# Redesigning an antibody Fv against an HPF/RaiA family protein, swap by swap

The target is an HPF/RaiA family ribosome-associated protein from unclassified Betaproteobacteria; the sequence shown may be one domain of it.

Target sequence: MDRETLEGRIQLELAQLQARFPQVSACRSTLDEWQEDGNSRYALRLDIRWPQHQTLVSGDAKDNPLGALRAALEAAERQLQQEPGVKRGKP

Starting antibody Fv, with VH and VL each numbered sequentially from its own first residue: VH: EVQLVESGGGLVQPGGSLRLSCATSGYTSSTYVDHWMRQAPGKGLEWVAGIRFDSGGTSHNQRFMDRFTISVDKSTSTAYMQMNSLRAEDTAVYYCARPRQVGGVSLTRIFGVWGQGTLVTVSS VL: DIQMTQSPSSLSASVGDRVTITCRASQDITFQLNWYQQKPGKAPKLLIYYDDNLQSGVPSRFSGSGSGTDYTLTISSLQPEDFATYYCQQHSSRRATFGQGTKVEIK

Predicted structure:
């Protein structure tokens, strides 16, 4: 997958997360690639901001940057649903 | 307070080798990532390589891949960089840096904590 | 590789001045830009990460802004301790790259 297509997919997913959690004021990502025994590993970090709070999560996947994205998004949703100010889920 | 301490710099002849160490004092964790940057005298900064402690996975600036290798000793929370076939242009202060962390999560390549550096001089 | 070009390469300013430093990337870096301060003989210090996030302990007179390929570090009221070289750094591509630096000197 080329970088431009991957970045577009990441931005789409972040926009969808922000739509589900309207209190979120910013959502930023960093993708890192590592080499492990001749294979790639991807780590995606999400820094999610909302009033007076910051949620930081990561997702890791071997050979699959979309897998890292999916893991990070799942972690973000779990944490956002548990936060007192965010768990209300009110648009 | 977390501190990074580089060591292993010194004077070496062209073609020689040095091994740099980056040790952590204070709080340590096997999930950390360390990066190496360098700065030639009077010049800007250049990223060299990074290593994640949990897996030993590496990320390399391809300019250095065949001469510089990095490793980690999890038991001592120390990263190493072996520099071989050194050239005069490798003369620089070498810094290790640790990414910014929030809630135990590392924001890799956002270099939040830096050591004081170790000088490598490659000269005949 | 993503090339980072800073401007100006140096500037002179007085205490109290508003100072701006720009950083241009050779391609879109999607806000993945950090700013560092380095004083002579010292290691770099992170000021701003991911375009506009202020690192803990950094004075609020520092701010970042930008998008796409163009990013700016602003010091709203220059203080004597802000006398340093400033570097931008992108982390969008595998190879992190730094700008050439901007030296801020007291007039």
């Amino acid at each position: 997958m080329d970088r431009e297509t991957l970045e577009g997919r990441i931005q789409l997913e972040l926009a969808q997360l922000q739509a589900r959690f309207p209190q979120v004021s910013a959502c930023r990502s960093t993708l890192d690639e590592w080499q492990e025994d001749g294979n790639s590993r991807y780590a995606l970090r999400l820094d999610i901001r909302w009033p007076q709070h910051q949620t930081l999560v990561s997702g890791d996947a071997k050979d699959n940057p979309l897998g890292a994205l999916r893991a990070a998004l799942e972690a973000a949703e779990r944490q956002l649903q548990q936060e007192p100010g965010v768990k209300r889920g009110k648009p | 307070e977390v501190q990074l301490v580089e060591s292993g710099g010194g004077l070496v002849q062209p073609g020689g080798s040095l091994r740099l160490s980056c040790a952590t004092s204070g709080y340590t964790s096997s999930t950390y990532v360390d990066h190496w940057m360098r700065q030639a005298p009077g010049k800007g900064l250049e990223w060299v390589a990074g290593i994640r402690f949990d897996s030993g996975g590496t990320s390399h600036n391809q300019r250095f891949m065949d001469r510089f290798t990095i490793s980690v000793d999890k038991s001592t929370s120390t990263a190493y960089m072996q520099m071989n076939s050194l050239r005069a242009e490798d003369t620089a202060v070498y810094y290790c840096a640790r990414p910014r962390q929030v809630g135990g999560v590392s924001l890799t390549r956002i270099f939040g904590v830096w050591g004081q550096g170790t000088l490598v001089t490659v000269s005949s | 590789d993503i090339q980072m070009t800073q401007s100006p390469s140096s500037l002179s300013a007085s205490v109290g001045d508003r100072v701006t430093i720009t950083c241009r990337a050779s391609q879109d870096i999607t806000f993945q830009l950090n700013w560092y301060q380095q004083k002579p003989g010292k290691a770099p210090k992170l000021l701003i990460y991911y375009d506009d996030n202020l690192q803990s302990g950094v004075p609020s007179r520092f701010s970042g802004s930008g998008s796409g390929t163009d990013y700016t570090l602003t010091i709203s009221s220059l203080q004597p301790e802000d006398f340093a070289t400033y570097y931008c750094q992108q982390h969008s591509s595998r190879r992190a790259t730094f700008g050439q630096g901007t030296k801020v000197e007291i007039k």

Every structure and every verdict on binding below comes from computation; nothing here was measured in a laboratory.

## VH Thr108→Asn

The first design makes one swap in CDR-H3, VH Thr108→Asn. It is predicted to be advantageous, so Asn108 is carried forward. In the starting design, VH Thr108 packs against the target's Asp32 and Trp34. Asn108 keeps both neighbors and adds a hydrogen bond to Asp32. A plausible reason is that the amide side chain gives the acidic Asp32 a polar partner without giving up the contact with Trp34.

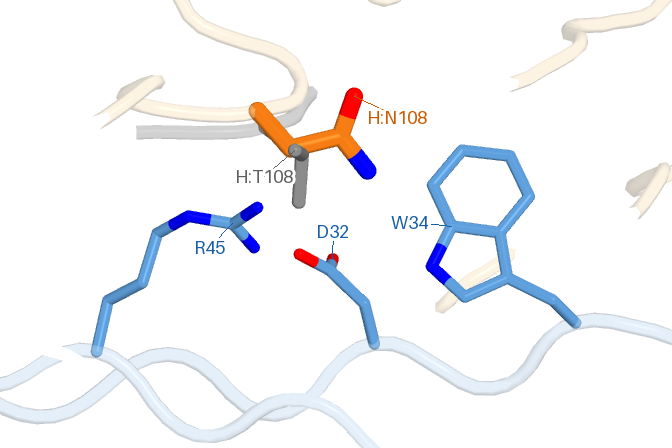
VH Thr108→Asn beside the target's Asp32, Trp34 and Arg45, with the old side chain in gray, the new one in orange and target residues in blue. The close-ups each come from a single predicted structure, whose polar contacts are dashed; some don't hold up in repeat predictions, and the text doesn't count them.

## VH Val33→Trp, VL Thr30→Asn and VL His91→Asp

Three swaps arrive together: VH Val33→Trp in CDR-H1, VL Thr30→Asn in CDR-L1 and VL His91→Asp in CDR-L3. The predicted effect is strongly negative, and the working design stays as it was. Before the swaps, VH Val33 packs on the target's Trp34, VL His91 only grazes Thr30, and VL Thr30 has no lasting contact. Afterwards the model cannot place the binder with confidence. Tryptophan is much larger than valine and may not fit against Trp34, but the three swaps were not separated here.

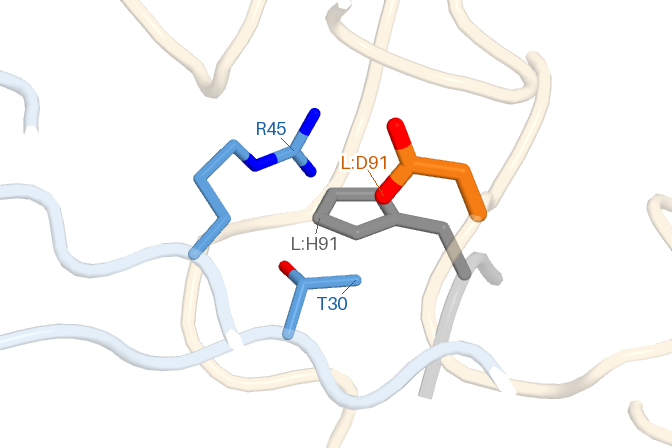
VL His91→Asp, with the target's Thr30 and Arg45.

## VH Arg52→Tyr, VL Asp52→Gly and VL Asn53→His

The next design changes VH Arg52→Tyr in CDR-H2, along with VL Asp52→Gly and VL Asn53→His in CDR-L2. Together they are predicted to be severely damaging, and none is kept. VH Arg52 had been packing on the target's Trp34 and forming a salt bridge with Asp60, despite sitting near the like-charged Arg41. The VL pair contributed little: Asp52 had no steady contact and Asn53 only brushed Arg49. Tyrosine carries no charge to offer Asp60, which may be part of the problem, though the blame cannot be assigned to one swap.

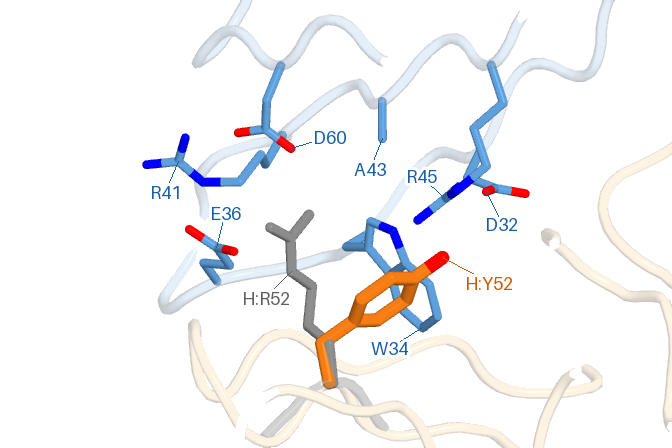
VH Arg52→Tyr laid onto the earlier design's pose, with the target's Asp32, Trp34, Glu36, Arg41, Ala43, Arg45 and Asp60.

## VL Gln32→Phe, VL His91→Asp and VL Ser92→Tyr

This design alters only the light chain: Gln32→Phe in CDR-L1, then His91→Asp and Ser92→Tyr in CDR-L3. The trio is predicted to be advantageous, and all three swaps join the working design.

VL Gln32 had hydrogen bonds to the target's Thr30 and to the backbone of Ser29; Phe32 instead packs across Arg28, Ser29 and Thr30. VL Asp91 forms a salt bridge with Arg45, where His91 had only grazed Thr30. VL Tyr92 packs on Thr30 and hydrogen-bonds to it through its own backbone, where Ser92 had no steady contact. The binder also shifts, and VH Asn108 loses its contacts with Asp32 and Trp34. The new charge pairing and aromatic packing may outweigh that loss, but the credit belongs to the group.

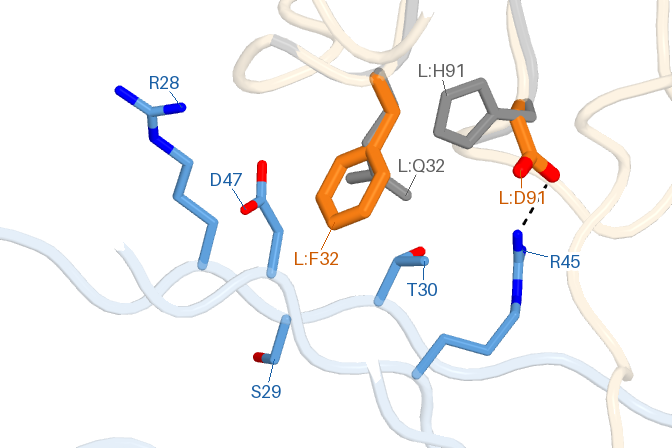
VL Gln32→Phe and VL His91→Asp, the old binder laid onto the new pose, with the target's Arg28, Ser29, Thr30, Arg45 and Asp47.

## VL Tyr49→Trp

A single framework swap follows, VL Tyr49→Trp. It is predicted to be highly damaging, so Tyr49 stays. Both side chains pack on the target's Leu56, so the direct contact survives. Elsewhere, VH Gly103 loses backbone hydrogen bonds with Leu56 and Ser58, while a few other binder residues gain packing. The larger tryptophan may crowd this spot, but the contacts alone do not account for so large a drop.

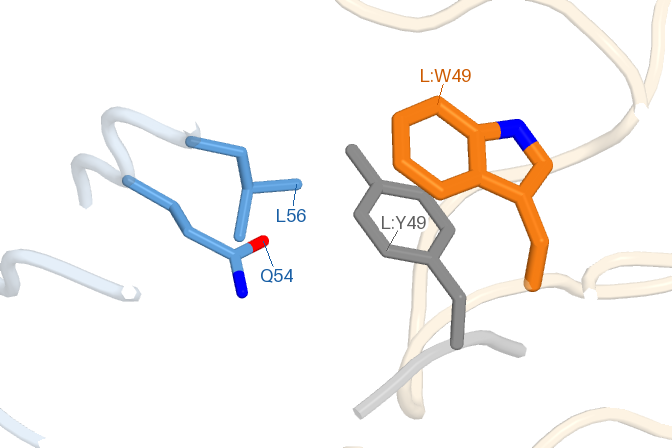
VL Tyr49→Trp, with the target's Gln54 and Leu56.

## VL Asn53→His

VL Asn53→His in CDR-L2 now appears on its own. The predicted effect is strongly negative, and asparagine remains. This happens even though His53 gains a hydrogen bond to the target's Gln54, a residue that Asn53 had only skimmed, along with Arg49. The one recorded loss is distant: VL Arg94 no longer packs on Glu33. Nothing in these contacts explains the result well, a reminder that an added hydrogen bond does not guarantee a better prediction.

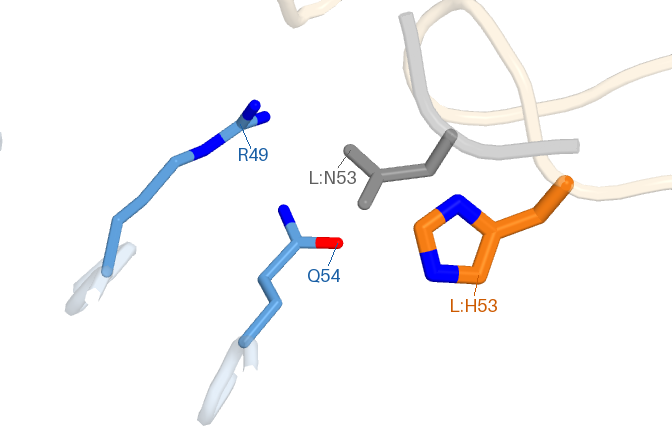
VL Asn53→His, with the target's Arg49 and Gln54.

## VH His35→Ile, VH Leu107→Glu and VL Ser93→Asp

Here three loops change at once: VH His35→Ile in CDR-H1, VH Leu107→Glu in CDR-H3 and VL Ser93→Asp in CDR-L3. The combination is predicted to be very damaging and is dropped. VH Leu107 was the main contributor, packing on the target's Trp34, Ala43 and Asp60. VH His35 and VL Ser93 made only slight contact, with Trp34 and Arg45 respectively. Glutamate would replace a greasy side chain with a negative charge near the negative Asp60, a likely mismatch, although the other two swaps may also contribute.

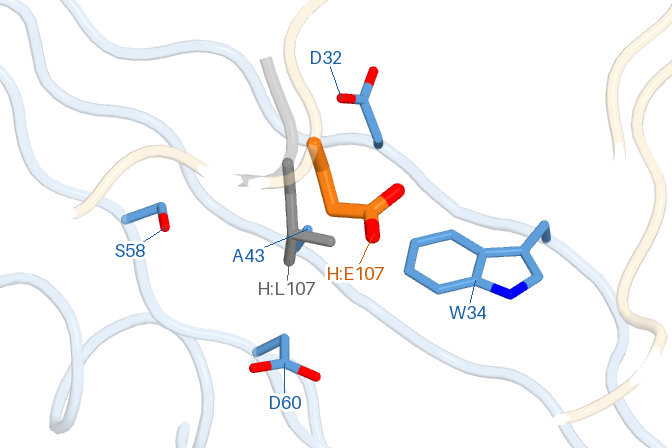
VH Leu107→Glu, with the target's Asp32, Trp34, Ala43, Ser58 and Asp60.

## VH Ile110→Val

This design trims one side chain in CDR-H3, VH Ile110→Val. It is predicted to be advantageous, and Val110 enters the working design. The swap makes no new contact itself: Ile110 had lightly touched the target's Leu56, and Val110 has no steady contact. Its neighbors change more. VH Asn108 regains its hydrogen bond and packing with Asp32, and VH Val105 packs on Val57, while VH Gly103 loses its backbone hydrogen bonds with Leu56 and Ser58. Perhaps the slightly smaller side chain lets the loop settle differently.

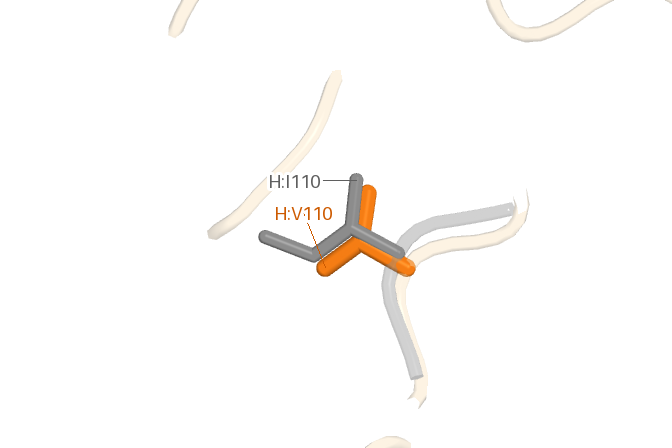
VH Ile110→Val, the old binder laid onto the new pose; no target residue lies close enough to be drawn.

## VH Arg52→Asn, VL Phe32→Asn and VL Tyr92→Val

The swaps are VH Arg52→Asn in CDR-H2, VL Phe32→Asn in CDR-L1 and VL Tyr92→Val in CDR-L3. As a set they are predicted to be severely damaging, and the working design is unchanged. VH Arg52 had paired with the target's Asp60 and packed on Trp34 and Arg41. VL Phe32 had covered Arg28, Ser29, Thr30 and Asp47, and VL Tyr92 had a backbone hydrogen bond to Thr30. Asparagine offers neither arginine's charge nor phenylalanine's aromatic surface, which may explain the loss of a reliable pose. The share of each swap is unknown.

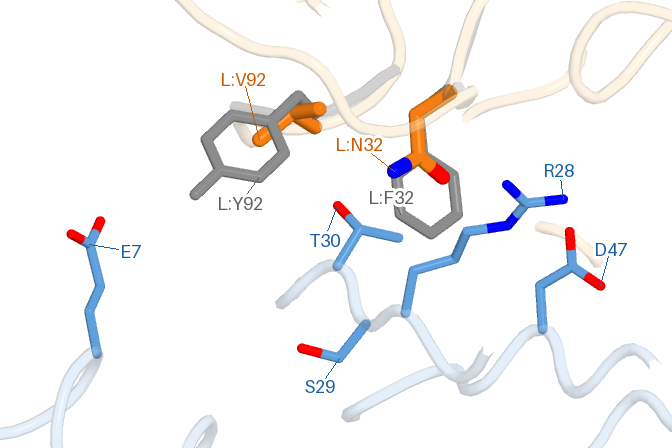
VL Phe32→Asn and VL Tyr92→Val laid onto the earlier design's pose, with the target's Glu7, Arg28, Ser29, Thr30 and Asp47.

## VH Gly50→Gln

One residue changes at the start of CDR-H2, VH Gly50→Gln. The swap is predicted to be strongly damaging, and glycine is retained. VH Gly50 sits close to the target's Trp34 with only light contact. Glutamine puts a long polar side chain where there was none, and the modelled interface is no longer dependable. Crowding beside Trp34 is the likeliest reading.

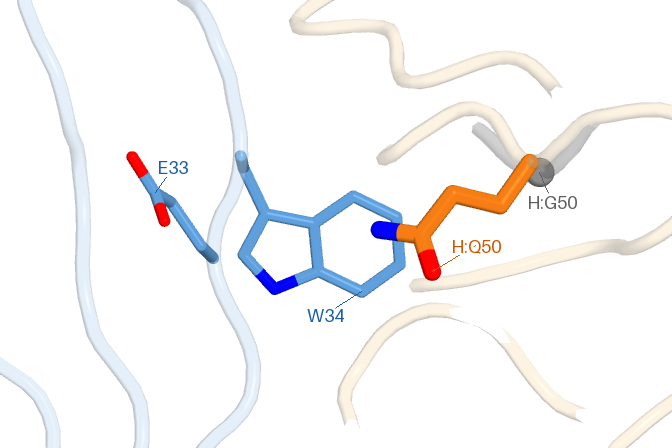
VH Gly50→Gln laid onto the earlier design's pose, with the target's Glu33 and Trp34.

## VH Gly56→Ser

Further along CDR-H2 comes a smaller change, VH Gly56→Ser. Its predicted effect is also heavily negative, so Gly56 stays. The glycine had only a faint contact with the target's Gln35, and with serine the model finds no trustworthy placement. Even a small side chain may be too much here, but the contacts do not show why the penalty is so large.

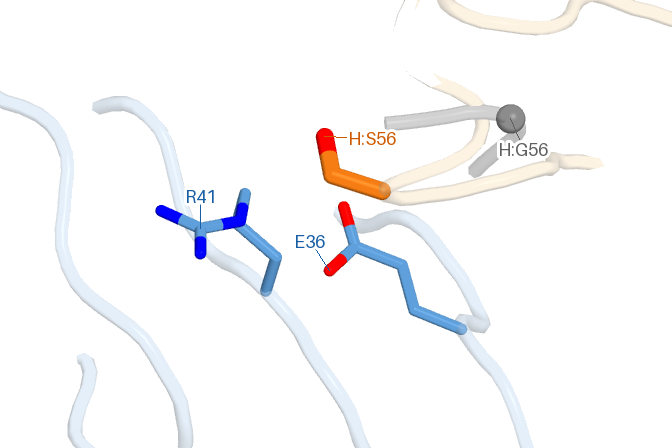
VH Gly56→Ser laid onto the earlier design's pose, with the target's Glu36 and Arg41.

## VL Asp91→Gln

The CDR-L3 residue VL Asp91, introduced earlier, is now changed alone to Gln. This is predicted to be greatly damaging, and aspartate is kept. VL Asp91 forms a salt bridge with the target's Arg45 and a backbone hydrogen bond to Thr30. Glutamine is similar in character but uncharged, so it cannot maintain the salt bridge. That loss is a reasonable explanation for the model's failure to hold a clear pose.

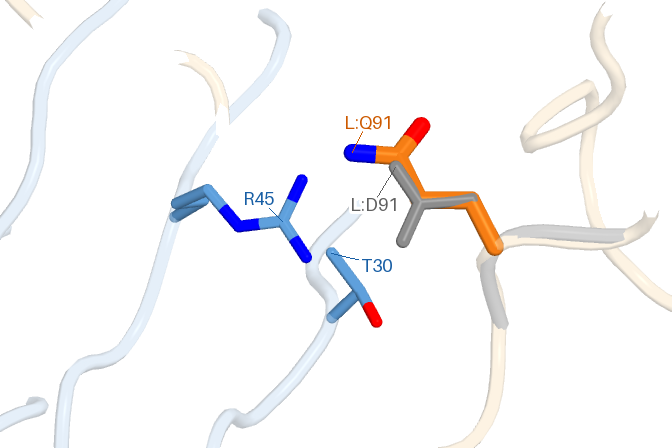
VL Asp91→Gln laid onto the earlier design's pose, with the target's Thr30 and Arg45.

## VL Thr30→Asn

VL Thr30→Asn in CDR-L1, seen before within a group, is made by itself. It is predicted to be advantageous this time, and Asn30 is carried forward. VL Thr30 had only touched the edges of the target's Arg28 and Ser29, whereas Asn30 packs on Arg28. The somewhat larger, polar side chain probably suits the charged arginine better.

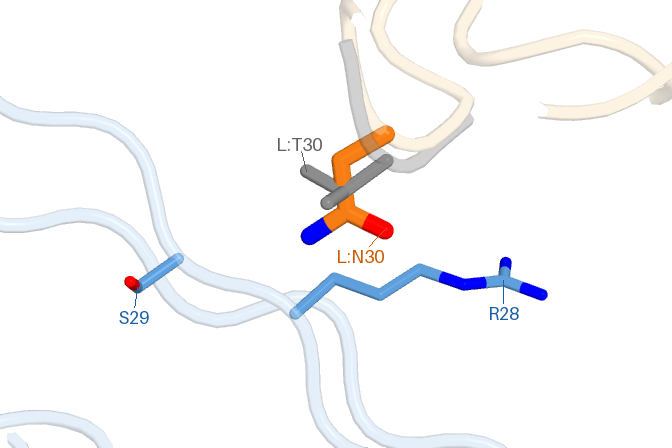
VL Thr30→Asn, with the target's Arg28 and Ser29.

## VL Phe31→Ser

Next door in CDR-L1, the swap is VL Phe31→Ser. It is predicted to be tolerated, with essentially no change, so the working design keeps Phe31. Both side chains pack on the target's Arg28. Elsewhere, VL Asn53 loses a hydrogen bond to Gln54, with no evident cost. The aromatic ring seems dispensable when serine replaces it.

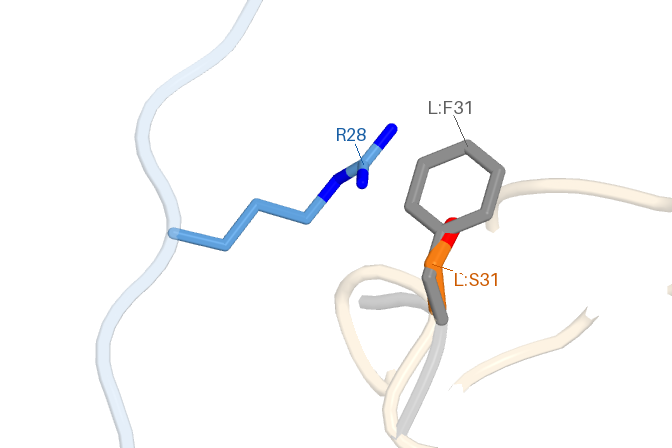
VL Phe31→Ser, with the target's Arg28.

## VL Phe31→Leu

The same position is tried with a different side chain, VL Phe31→Leu. This one is predicted to be damaging, though less drastically than many earlier swaps, and Phe31 remains. Leucine still packs on the target's Arg28, just as phenylalanine and serine do. Losing the ring cannot be the whole story, since serine lacks one too. The contacts leave the difference unexplained.

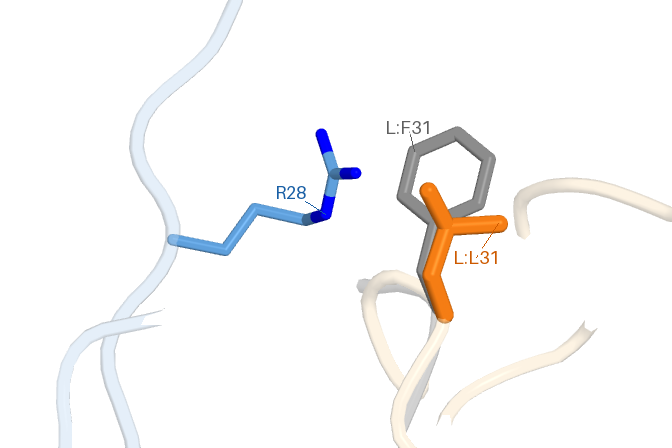
VL Phe31→Leu, with the target's Arg28.

## VH Ser59→Ala

The swap here is VH Ser59→Ala in CDR-H2. It is predicted to be tolerated, with no meaningful gain or loss, and Ser59 stays. Serine and alanine both pack on the target's Trp34, and the VL Asn53 hydrogen bond to Gln54 again disappears. The serine hydroxyl therefore appears to matter little; a small side chain is enough.

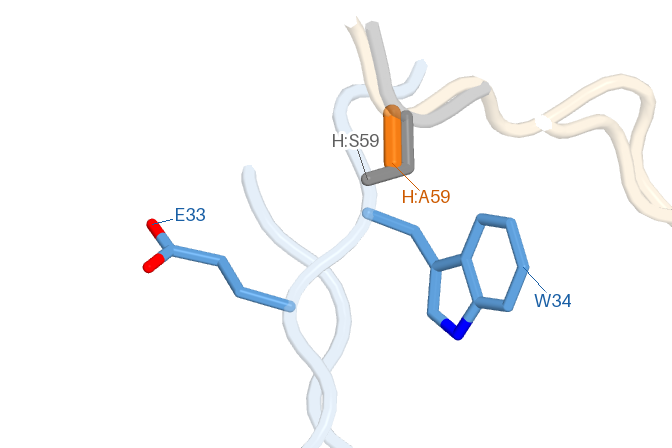
VH Ser59→Ala, with the target's Glu33 and Trp34.

## The final design

The best design carries VH Asn108 and Val110 with VL Asn30, Phe32, Asp91 and Tyr92. It is predicted to be a large improvement on the starting antibody, with a confidently modelled interface.

Final design, VH and VL: VH: EVQLVESGGGLVQPGGSLRLSCATSGYTSSTYVDHWMRQAPGKGLEWVAGIRFDSGGTSHNQRFMDRFTISVDKSTSTAYMQMNSLRAEDTAVYYCARPRQVGGVSLNRVFGVWGQGTLVTVSS VL: DIQMTQSPSSLSASVGDRVTITCRASQDINFFLNWYQQKPGKAPKLLIYYDDNLQSGVPSRFSGSGSGTDYTLTISSLQPEDFATYYCQQDYSRRATFGQGTKVEIK

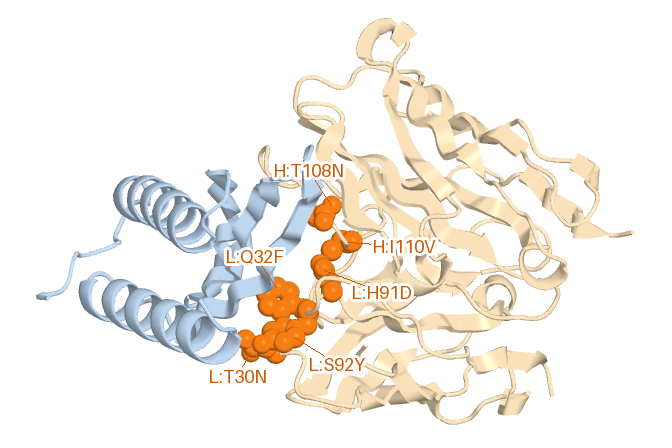
The whole final complex, with the target in pale blue, the binder in pale orange and the side chains that differ from the start as orange spheres.

## What this target wants from a binder

The predictions favor a binder that matches the target's charges while packing closely around Trp34. On the heavy chain, position 108 favors asparagine, which reaches both Asp32 and Trp34. Position 52 probably needs arginine to pair with Asp60; tyrosine and asparagine both appeared in failing designs, though never alone. Leucine at 107 and valine at 33 supply greasy contacts, and the designs that replaced them with glutamate and tryptophan fared badly, again alongside other swaps. Glycine is favored at 50 and 56, while position 59 accepts serine or alanine.

On the light chain, the clearest lesson is a negative charge at 91 facing Arg45: neutral glutamine there is predicted to be very costly. Asparagine at 30 suits Arg28. Phenylalanine at 32 offers broad packing over Arg28, Ser29 and Thr30, but its benefit was seen only in company. Position 31 takes phenylalanine or serine better than leucine, for reasons that remain unclear. Tyr49 and Asn53 are best left alone.

What to avoid, then, is extra bulk near Trp34 or at VL 49, lost charge opposite Arg45 and probably Asp60, and the assumption that a new contact always helps. VH Arg109, which pairs with Asp32, and VL Tyr50, which meets Arg45, Asp47, Arg49 and Leu56, also belong to the final modelled interface, but no swap tested them.